# Fitting a nanobody to a YdhG-like protein

How can a binder cover exposed nonpolar side chains while satisfying the amides, charges and backbone groups around them? That is the problem posed by the helices and loops at this site on a YdhG-like domain-containing protein from Lentilactobacillus. All structures and binding changes here come from a computer model's assessment of predicted interfaces, not from measurement.

Target sequence: MPKKPSVRNFNEYVSISAPGAQPLLIGLRNQILSETESVSETISWSQPFFVLPDKKISTSAYKDHVSLQTSLDLTDSITSQAKAAGYTTGQKRLNIKFDQELPTQIISEIIKQSANP

Starting nanobody: QVQLVESGGGVVQAGGSLRLSCAASGSLASYPIPAWYRQAPGNVRRLVAAIGSRKGVTNYEDSVRGRFTISRDNAENTVSLQMNSLKPEDTAIYYCNVWRWVSSRRRYEGSWGQGTQVTVSS

Predicted starting complex, target first:
């Protein structure tokens, strides 16, 4: 049946997320906002979005990991770096398990790809 | 191992101000995400504000944006929350928190203070 944990902003999303996800989500947001200049935040499909002039970045929390997802396919350079460091990727996403540290250099490259395509 | 001690809570009338302080027993420079949470009776503990190490990027709950200001002082090992224009809805126990990566346990772990009560009367 429909439930409505109404998530209106990033902080509400963090608060309802698994405890392991909270530091990852906060860290991702801090990095995105610190490394971008023209970004606005919104909630779409019950998850946080960071809207850039031409592209979007989103974050989502799952049972055992957090994902950083973009509008663009990740480059081969990004996916190779991620795999070498032990992270899994999808076509447009980086996954960070709760037993992994935030890969700040890889995250920075993803942000750069989205901010300056 | 970081010990956190909150102070500055109390009783204040609506429209008033309080400044919460969180003293850490260790270096805050090694902790990526200091934050303040609050818990009203019967509710879950919710994030109020967080501050990152990168350019002082801040994160606020919508209901406090423009009224509360989080700051950190790594030299003094403190995290503070300036609370202005207080409302009865702000009544809660406020907790200081730092998240850090713990390599031996392969996870982020939070260190929490004991909490400080803030009561805003109408």
């Amino acid at each position: 049946m429909p439930k409505k944990p109404s998530v209106r902003n990033f902080n509400e999303y963090v608060s309802i997320s698994a405890p392991g996800a909270q530091p990852l989500l906060i860290g991702l947001r801090n990095q995105i906002l610190s490394e971008t200049e023209s970004v606005s935040e919104t909630i779409s499909w019950s998850q946080p979005f960071f809207v850039l002039p031409d592209k979007k970045i989103s974050t989502s929390a799952y049972k055992d990991h957090v994902s950083l997802q973009t509008s663009l396919d990740l480059t081969d350079s990004i996916t190779s770096q991620a795999k070498a460091a032990g992270y899994t990727t999808g076509q447009k996403r980086l996954n960070i398990k709760f037993d992994q540290e935030l890969p700040t250099q890889i995250i920075s490259e993803i942000i750069k790809q989205s901010a300056n395509p | 191992q970081v010990q956190l001690v909150e102070s500055g809570g109390g009783v204040v009338q609506a429209g008033g101000s309080l400044r919460l302080s969180c003293a850490a027993s260790g270096s805050l420079a090694s902790y990526p995400i200091p934050a303040w949470y609050r818990q009203a009776p019967g509710n879950v503990r919710r994030l109020v504000a967080a501050i990152g190490s990168r350019k002082g990027v801040t994160n606020y709950e919508d209901s406090v944006r423009g009224r509360f200001t989080i700051s950190r002082d790594n030299a003094e090992n403190t995290v503070s929350l300036q609370m202005n224009s207080l409302k009865p809805e702000d009544t809660a126990i406020y907790y200081c928190n730092v998240w850090r990566w713990v390599s031996s346990r392969r996870r982020y772990e939070g260190s929490w203070g004991q909490g400080t009560q803030v009561t805003v009367s109408s």

Numbering is sequential along each chain rather than by an antibody scheme. Each variant is made from, and compared with, the best design so far, called the working design.

## R to F at position 54, R to S at position 106

Q: What happens when CDR2 and CDR3 each give up an arginine?

A: The pair is predicted to be deleterious. Binder R54 forms a salt bridge with target E35 and rests against Q31 and S34, whereas F54 only grazes S34. Binder S106 lacks the arginine's hydrogen bond to the backbone of target D99. Either loss could matter, and both arginines stay.

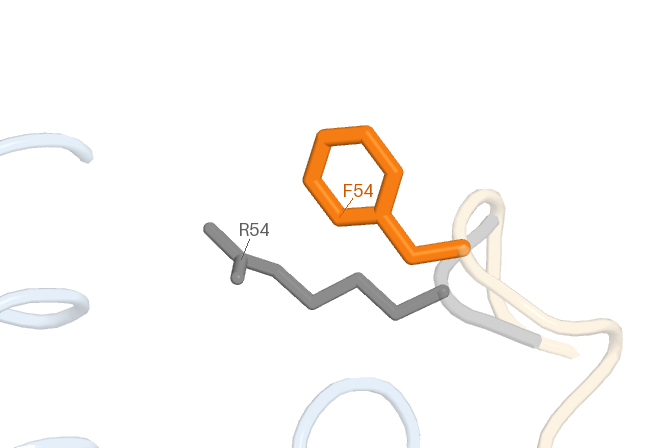
R to F at position 54, with the old binder overlaid on the new pose, old side chain gray and new orange; target residues, blue in these close-ups, are too distant to appear. Here and below, any dashes link polar atoms that lie close in one sampled model; the text goes by what most predictions agree on, which may be fewer bonds.

## P to A at position 34

Q: How does alanine compare with this CDR1 proline?

A: The variant is more likely to bind, by the model, and becomes the working design. Neither residue keeps a steady contact with the target, so contacts offer no explanation. Replacing proline frees a backbone NH and relaxes a geometric constraint, which may help the nanobody's own structure.

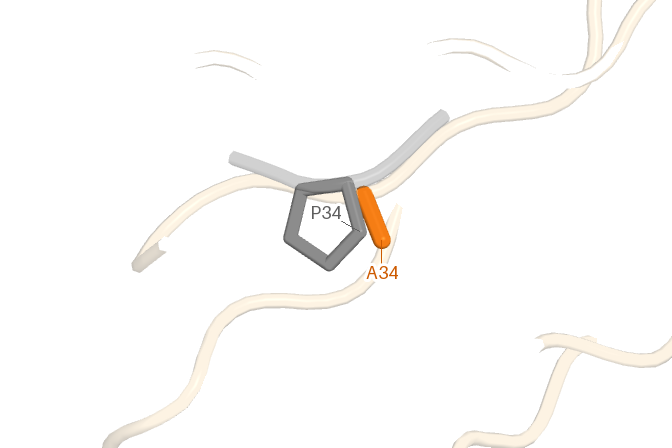
P to A at position 34, with no target residue near enough to draw.

## G to V at position 52, R to Y at position 54, K to N at position 55

Q: What do these CDR2 mutations do together?

A: They are expected to enhance affinity, and all are carried forward. Binder V52 packs against target N30, which glycine only brushes. Binder N55 hydrogen-bonds to target N30 and S34, where lysine hardly reaches S34. Position 54 trades a marginal contact with target E35 for one with E101. A closer fit around N30 is a plausible cause, but no single mutation can take the credit.

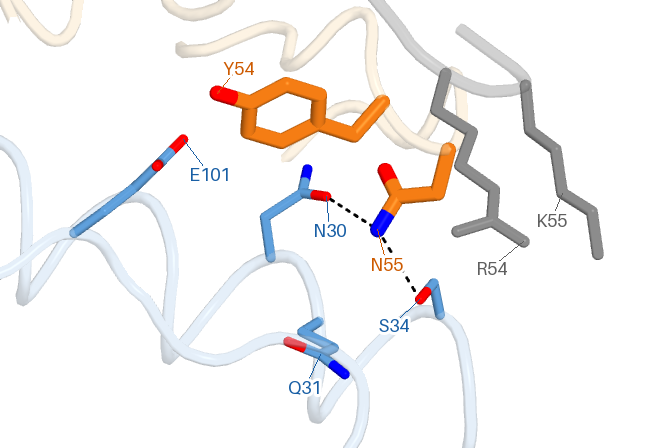
K to N at position 55 and R to Y at position 54, with the old binder overlaid on the new pose, beside target N30, Q31, S34 and E101.

## R to Y at position 106

Q: Does an aromatic ring in place of this CDR3 arginine matter?

A: The mutation is predicted to be neutral. In this comparison, both side chains merely skim target F98 and D99, suggesting that the position tolerates different chemistries. The working design keeps R106.

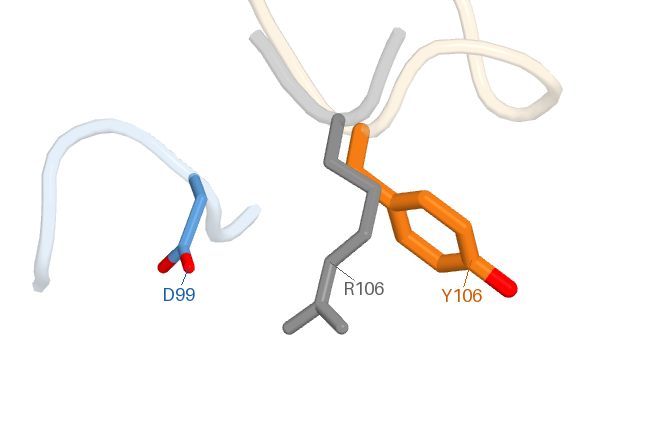
R to Y at position 106, near target D99.

## N to Q at position 59

Q: What follows from lengthening this CDR2 amide by a methylene?

A: It is expected to help, and Q59 joins the working design. Both residues lie against target R29, but glutamine also hydrogen-bonds to the backbone of target I26. The extra reach probably makes that bond possible, and seems to outweigh binder V57 losing contact with target N30.

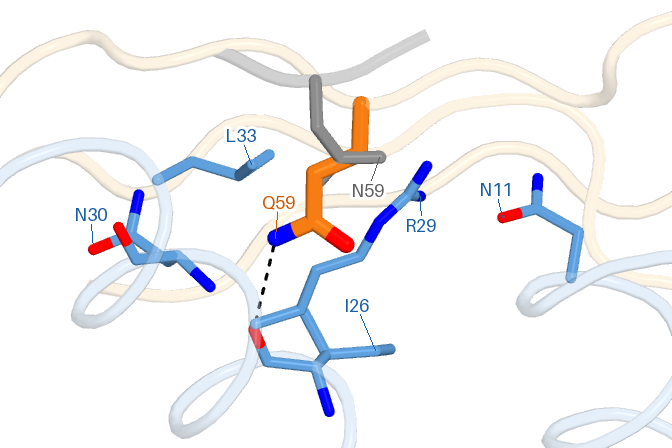
N to Q at position 59, among target N11, I26, R29, N30 and L33.

## A to S at position 29, S to R at position 30

Q: How does a more polar CDR1 fare?

A: The model predicts the pair to be harmless, with no gain, and it is not adopted. Neither position engages the target steadily, before or after. Binder E61 is no longer near the like charge of target E12, but this brings no evident benefit.

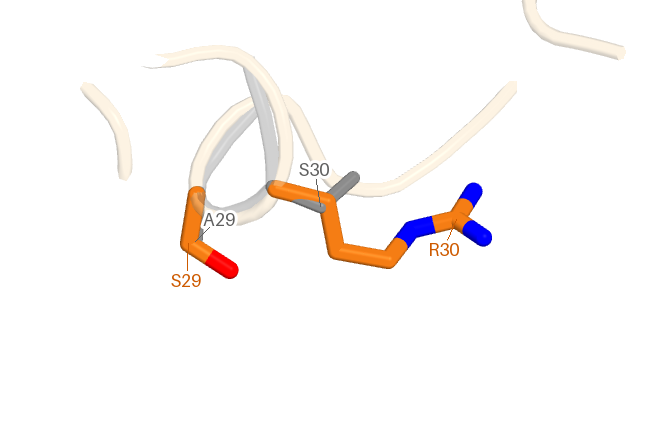
A to S at position 29 and S to R at position 30, with no target residue in drawing range.

## S to R at position 30

Q: What does this CDR1 arginine do alone?

A: It is predicted to be neutral. Like serine, it finds no lasting partner on the target, so its charge presumably meets only solvent. Binder S30 remains.

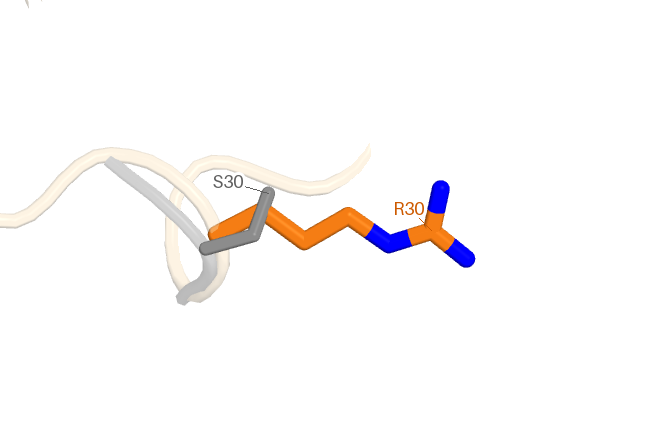
S to R at position 30, with no target residue close enough to show.

## V to L at position 52

Q: How does a larger aliphatic side chain fare at this CDR2 position?

A: No real change in affinity is expected, and valine stays. Leucine packs against target N30 just as valine does, while binder I33 loses contact with target I26. There appears to be room for the extra carbon but no reward for it.

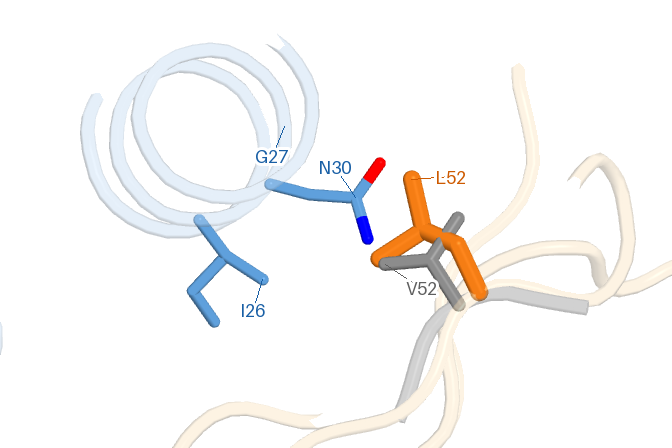
V to L at position 52, beside target I26, G27 and N30.

## Y to T at position 108

Q: What if this CDR3 tyrosine becomes a small, branched alcohol?

A: The variant is far less likely to bind, by the model, and is discarded. Binder Y108 lies against target P23, L24 and E101 and hydrogen-bonds to the backbone of L102. Threonine holds none of these contacts, probably because it is too short. Farther away, binder L47 and V48 lose their backbone hydrogen bonds to target N11.

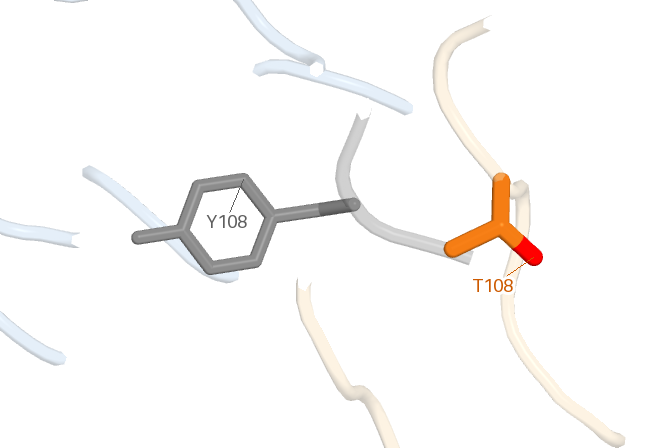
Y to T at position 108, with the old binder overlaid on the new pose and no target residue near enough to draw.

## V to L at position 57

Q: What does leucine do in place of this CDR2 valine?

A: It is expected to hurt, so V57 is retained. Valine sits against target L33 and S34, but leucine keeps only S34. Binder E61 and D62 also lose their contacts with target N9. The compact valine may simply fit this helix surface better.

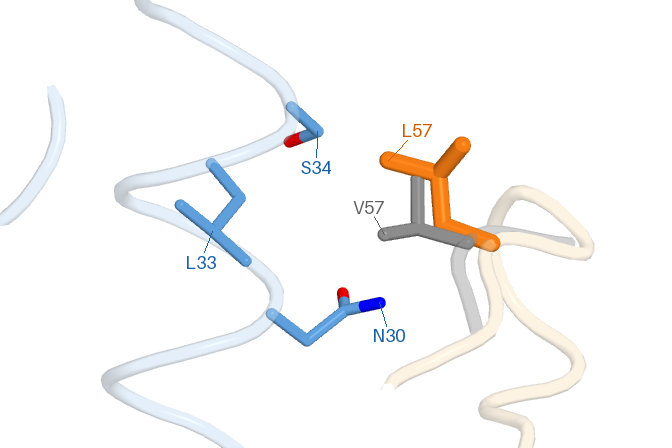
V to L at position 57, next to target N30, L33 and S34.

## V to D at position 52, Q to N at position 59

Q: How does CDR2 respond to a carboxylate and a shorter amide?

A: The combination is predicted to be very harmful and is dropped. Binder N59 hydrogen-bonds to target N11 and R29 but gives up the I26 backbone. Binder D52 still packs against target N30, while binder N55 loses its bond to that residue. Partly burying a charge may add to the cost of undoing Q59, though the aspartate is not tested alone.

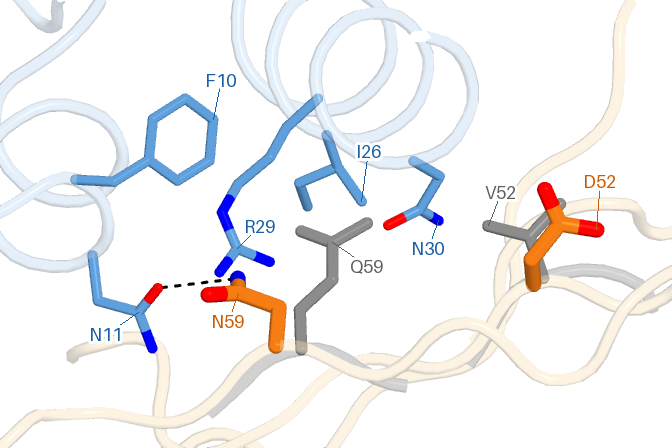
Q to N at position 59 and V to D at position 52, with target F10, N11, I26, R29 and N30.

## R to Y at position 107, Y to F at position 108

Q: What comes of changing these CDR3 neighbors together?

A: They are expected to reduce affinity sharply, and neither is kept. Binder position 107 only grazes target F98 with either residue. Binder F108 still covers target P23 and L24, but loses E101 and has no hydroxyl to bond with the L102 backbone. The missing hydroxyl is the likelier cause, although the pairing leaves this unproven.

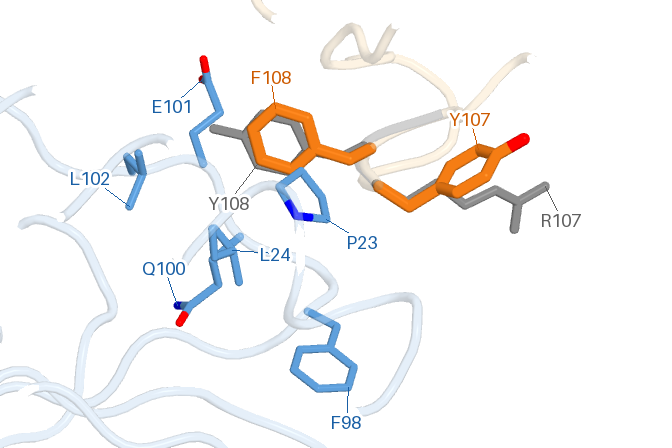
Y to F at position 108 and R to Y at position 107, with target P23, L24, F98, Q100, E101 and L102.

## Y to V at position 108

Q: How does a small hydrophobic residue compare with the CDR3 tyrosine?

A: It is predicted to be strongly deleterious, so tyrosine stays. Valine makes only glancing contact with target P23, F98 and D99, and the bond to L102 is gone. New contacts elsewhere, including binder W101 against target P23, do not compensate. Nonpolar character without reach seems insufficient.

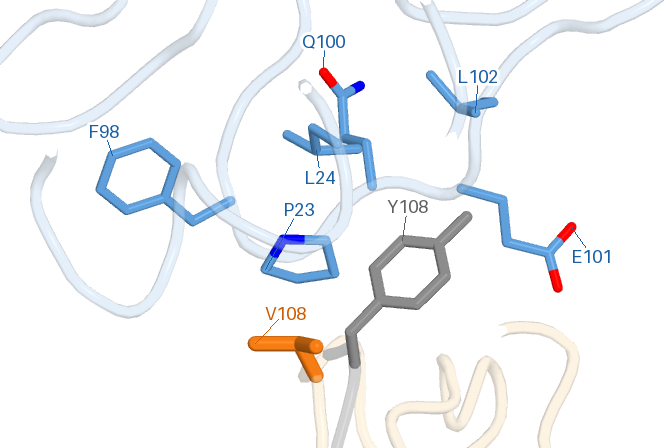
Y to V at position 108, with target P23, L24, F98, Q100, E101 and L102.

## Y to S at position 108

Q: What is the effect of serine at this CDR3 position?

A: This variant is much less likely to bind, by the model, and is set aside. The complex cannot be placed with confidence, so no new contacts can be described. As with threonine, a hydroxyl close to the backbone probably cannot replace one held out on a ring.

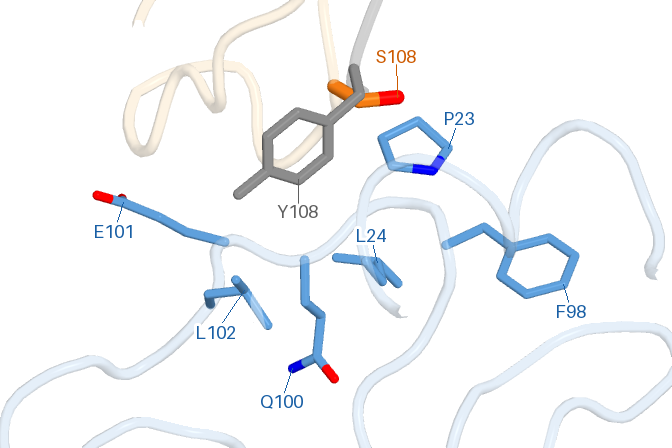
Y to S at position 108, with target P23, L24, F98, Q100, E101 and L102.

## W to L at position 99

Q: What happens when leucine replaces this CDR3 tryptophan?

A: The mutation is expected to hurt badly, and W99 stays. Both side chains touch target P23, but with leucine, binder I33 loses target I26 and binder Y108 loses target E101. The broad indole may cover the proline better while also bracing neighboring binder residues.

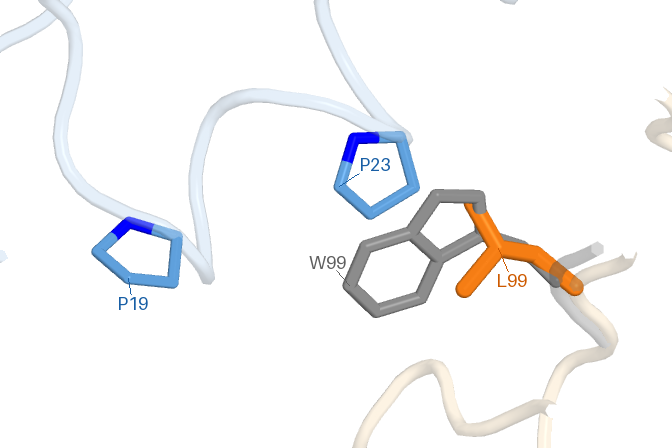
W to L at position 99, near target P19 and P23.

## W to H at position 101

Q: How does a smaller, more polar ring fare at this CDR3 position?

A: The model predicts it to be highly harmful, so tryptophan is kept. Binder W101 spreads across target D99, Q100 and E101. Histidine packs only against E101, and although it hydrogen-bonds to the D99 backbone, binder R106 loses its own bond there. Broad coverage of this loop appears to matter more than histidine's polar contact.

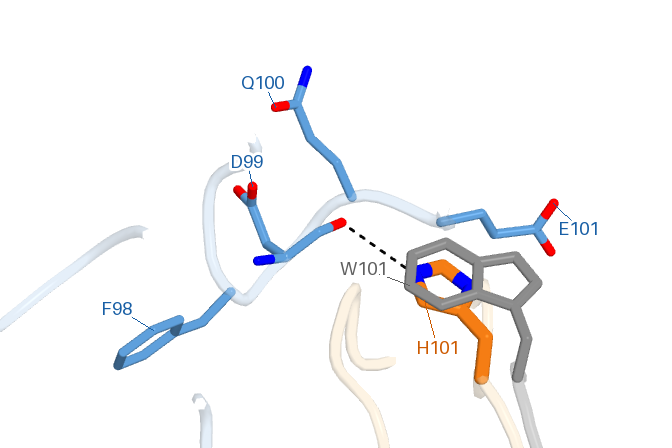
W to H at position 101, against target F98, D99, Q100 and E101.

## N to G at position 55, T to K at position 58

Q: What results from removing one CDR2 side chain and giving another a positive charge?

A: The pair is predicted to be beneficial and enters the working design. Binder G55 gives up the asparagine's hydrogen bonds to target N30 and S34, and position 58 has no steady target contact with either residue. Binder A50 now packs against target I26, but the contacts do not fully explain the gain. Glycine may ease the loop's turn, though its effect cannot be separated from lysine's.

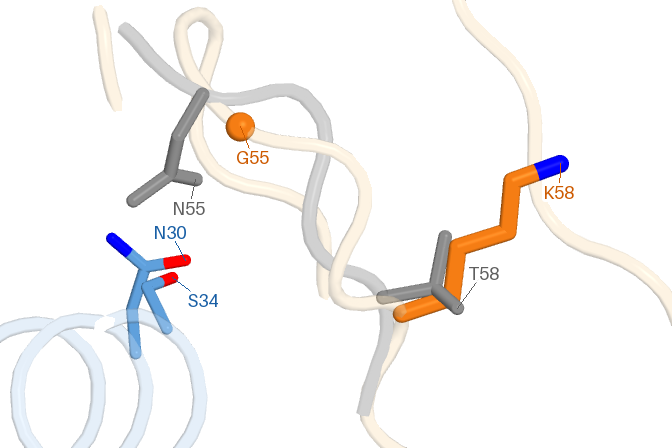
N to G at position 55 and T to K at position 58, with target N30 and S34.

## What this target wants from a binder

The best design overall carries A34, V52, Y54, G55, K58 and Q59. By the model, it is far more likely to bind than the starting nanobody, and its interface is predicted with confidence.

Final nanobody: QVQLVESGGGVVQAGGSLRLSCAASGSLASYPIAAWYRQAPGNVRRLVAAIVSYGGVKQYEDSVRGRFTISRDNAENTVSLQMNSLKPEDTAIYYCNVWRWVSSRRRYEGSWGQGTQVTVSS

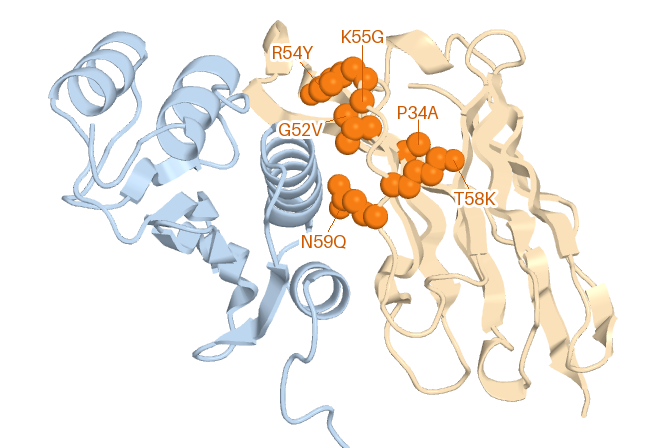
The whole final complex, with the target pale blue, the binder pale orange and side chains that differ from the start as orange spheres.

The predictions favor large aromatic residues in CDR3: tryptophan at binder position 99 over target P23, tryptophan at 101 across the target's D99 to E101 loop, and tyrosine at 108, whose ring covers target P23 and L24 and whose hydroxyl likely supplies the bond to the L102 backbone.

In CDR2 they favor a precise fit: valine or leucine at 52 against target N30, valine at 57 against target L33 and S34, and glutamine at 59 to reach the target I26 backbone. Alanine is preferred to proline at binder position 34, despite making no steady contact. Binder framework residues Y37, R46, L47, V48, E61 and D62 engage the target from N9 to Q22, but their side chains remain untested.

The predictions argue against shrinking the CDR3 aromatics, putting leucine at 57 or shortening Q59, and less certainly against a carboxylate at 52 or removing the Y108 hydroxyl. Binder positions 29, 30 and 106 appear more forgiving.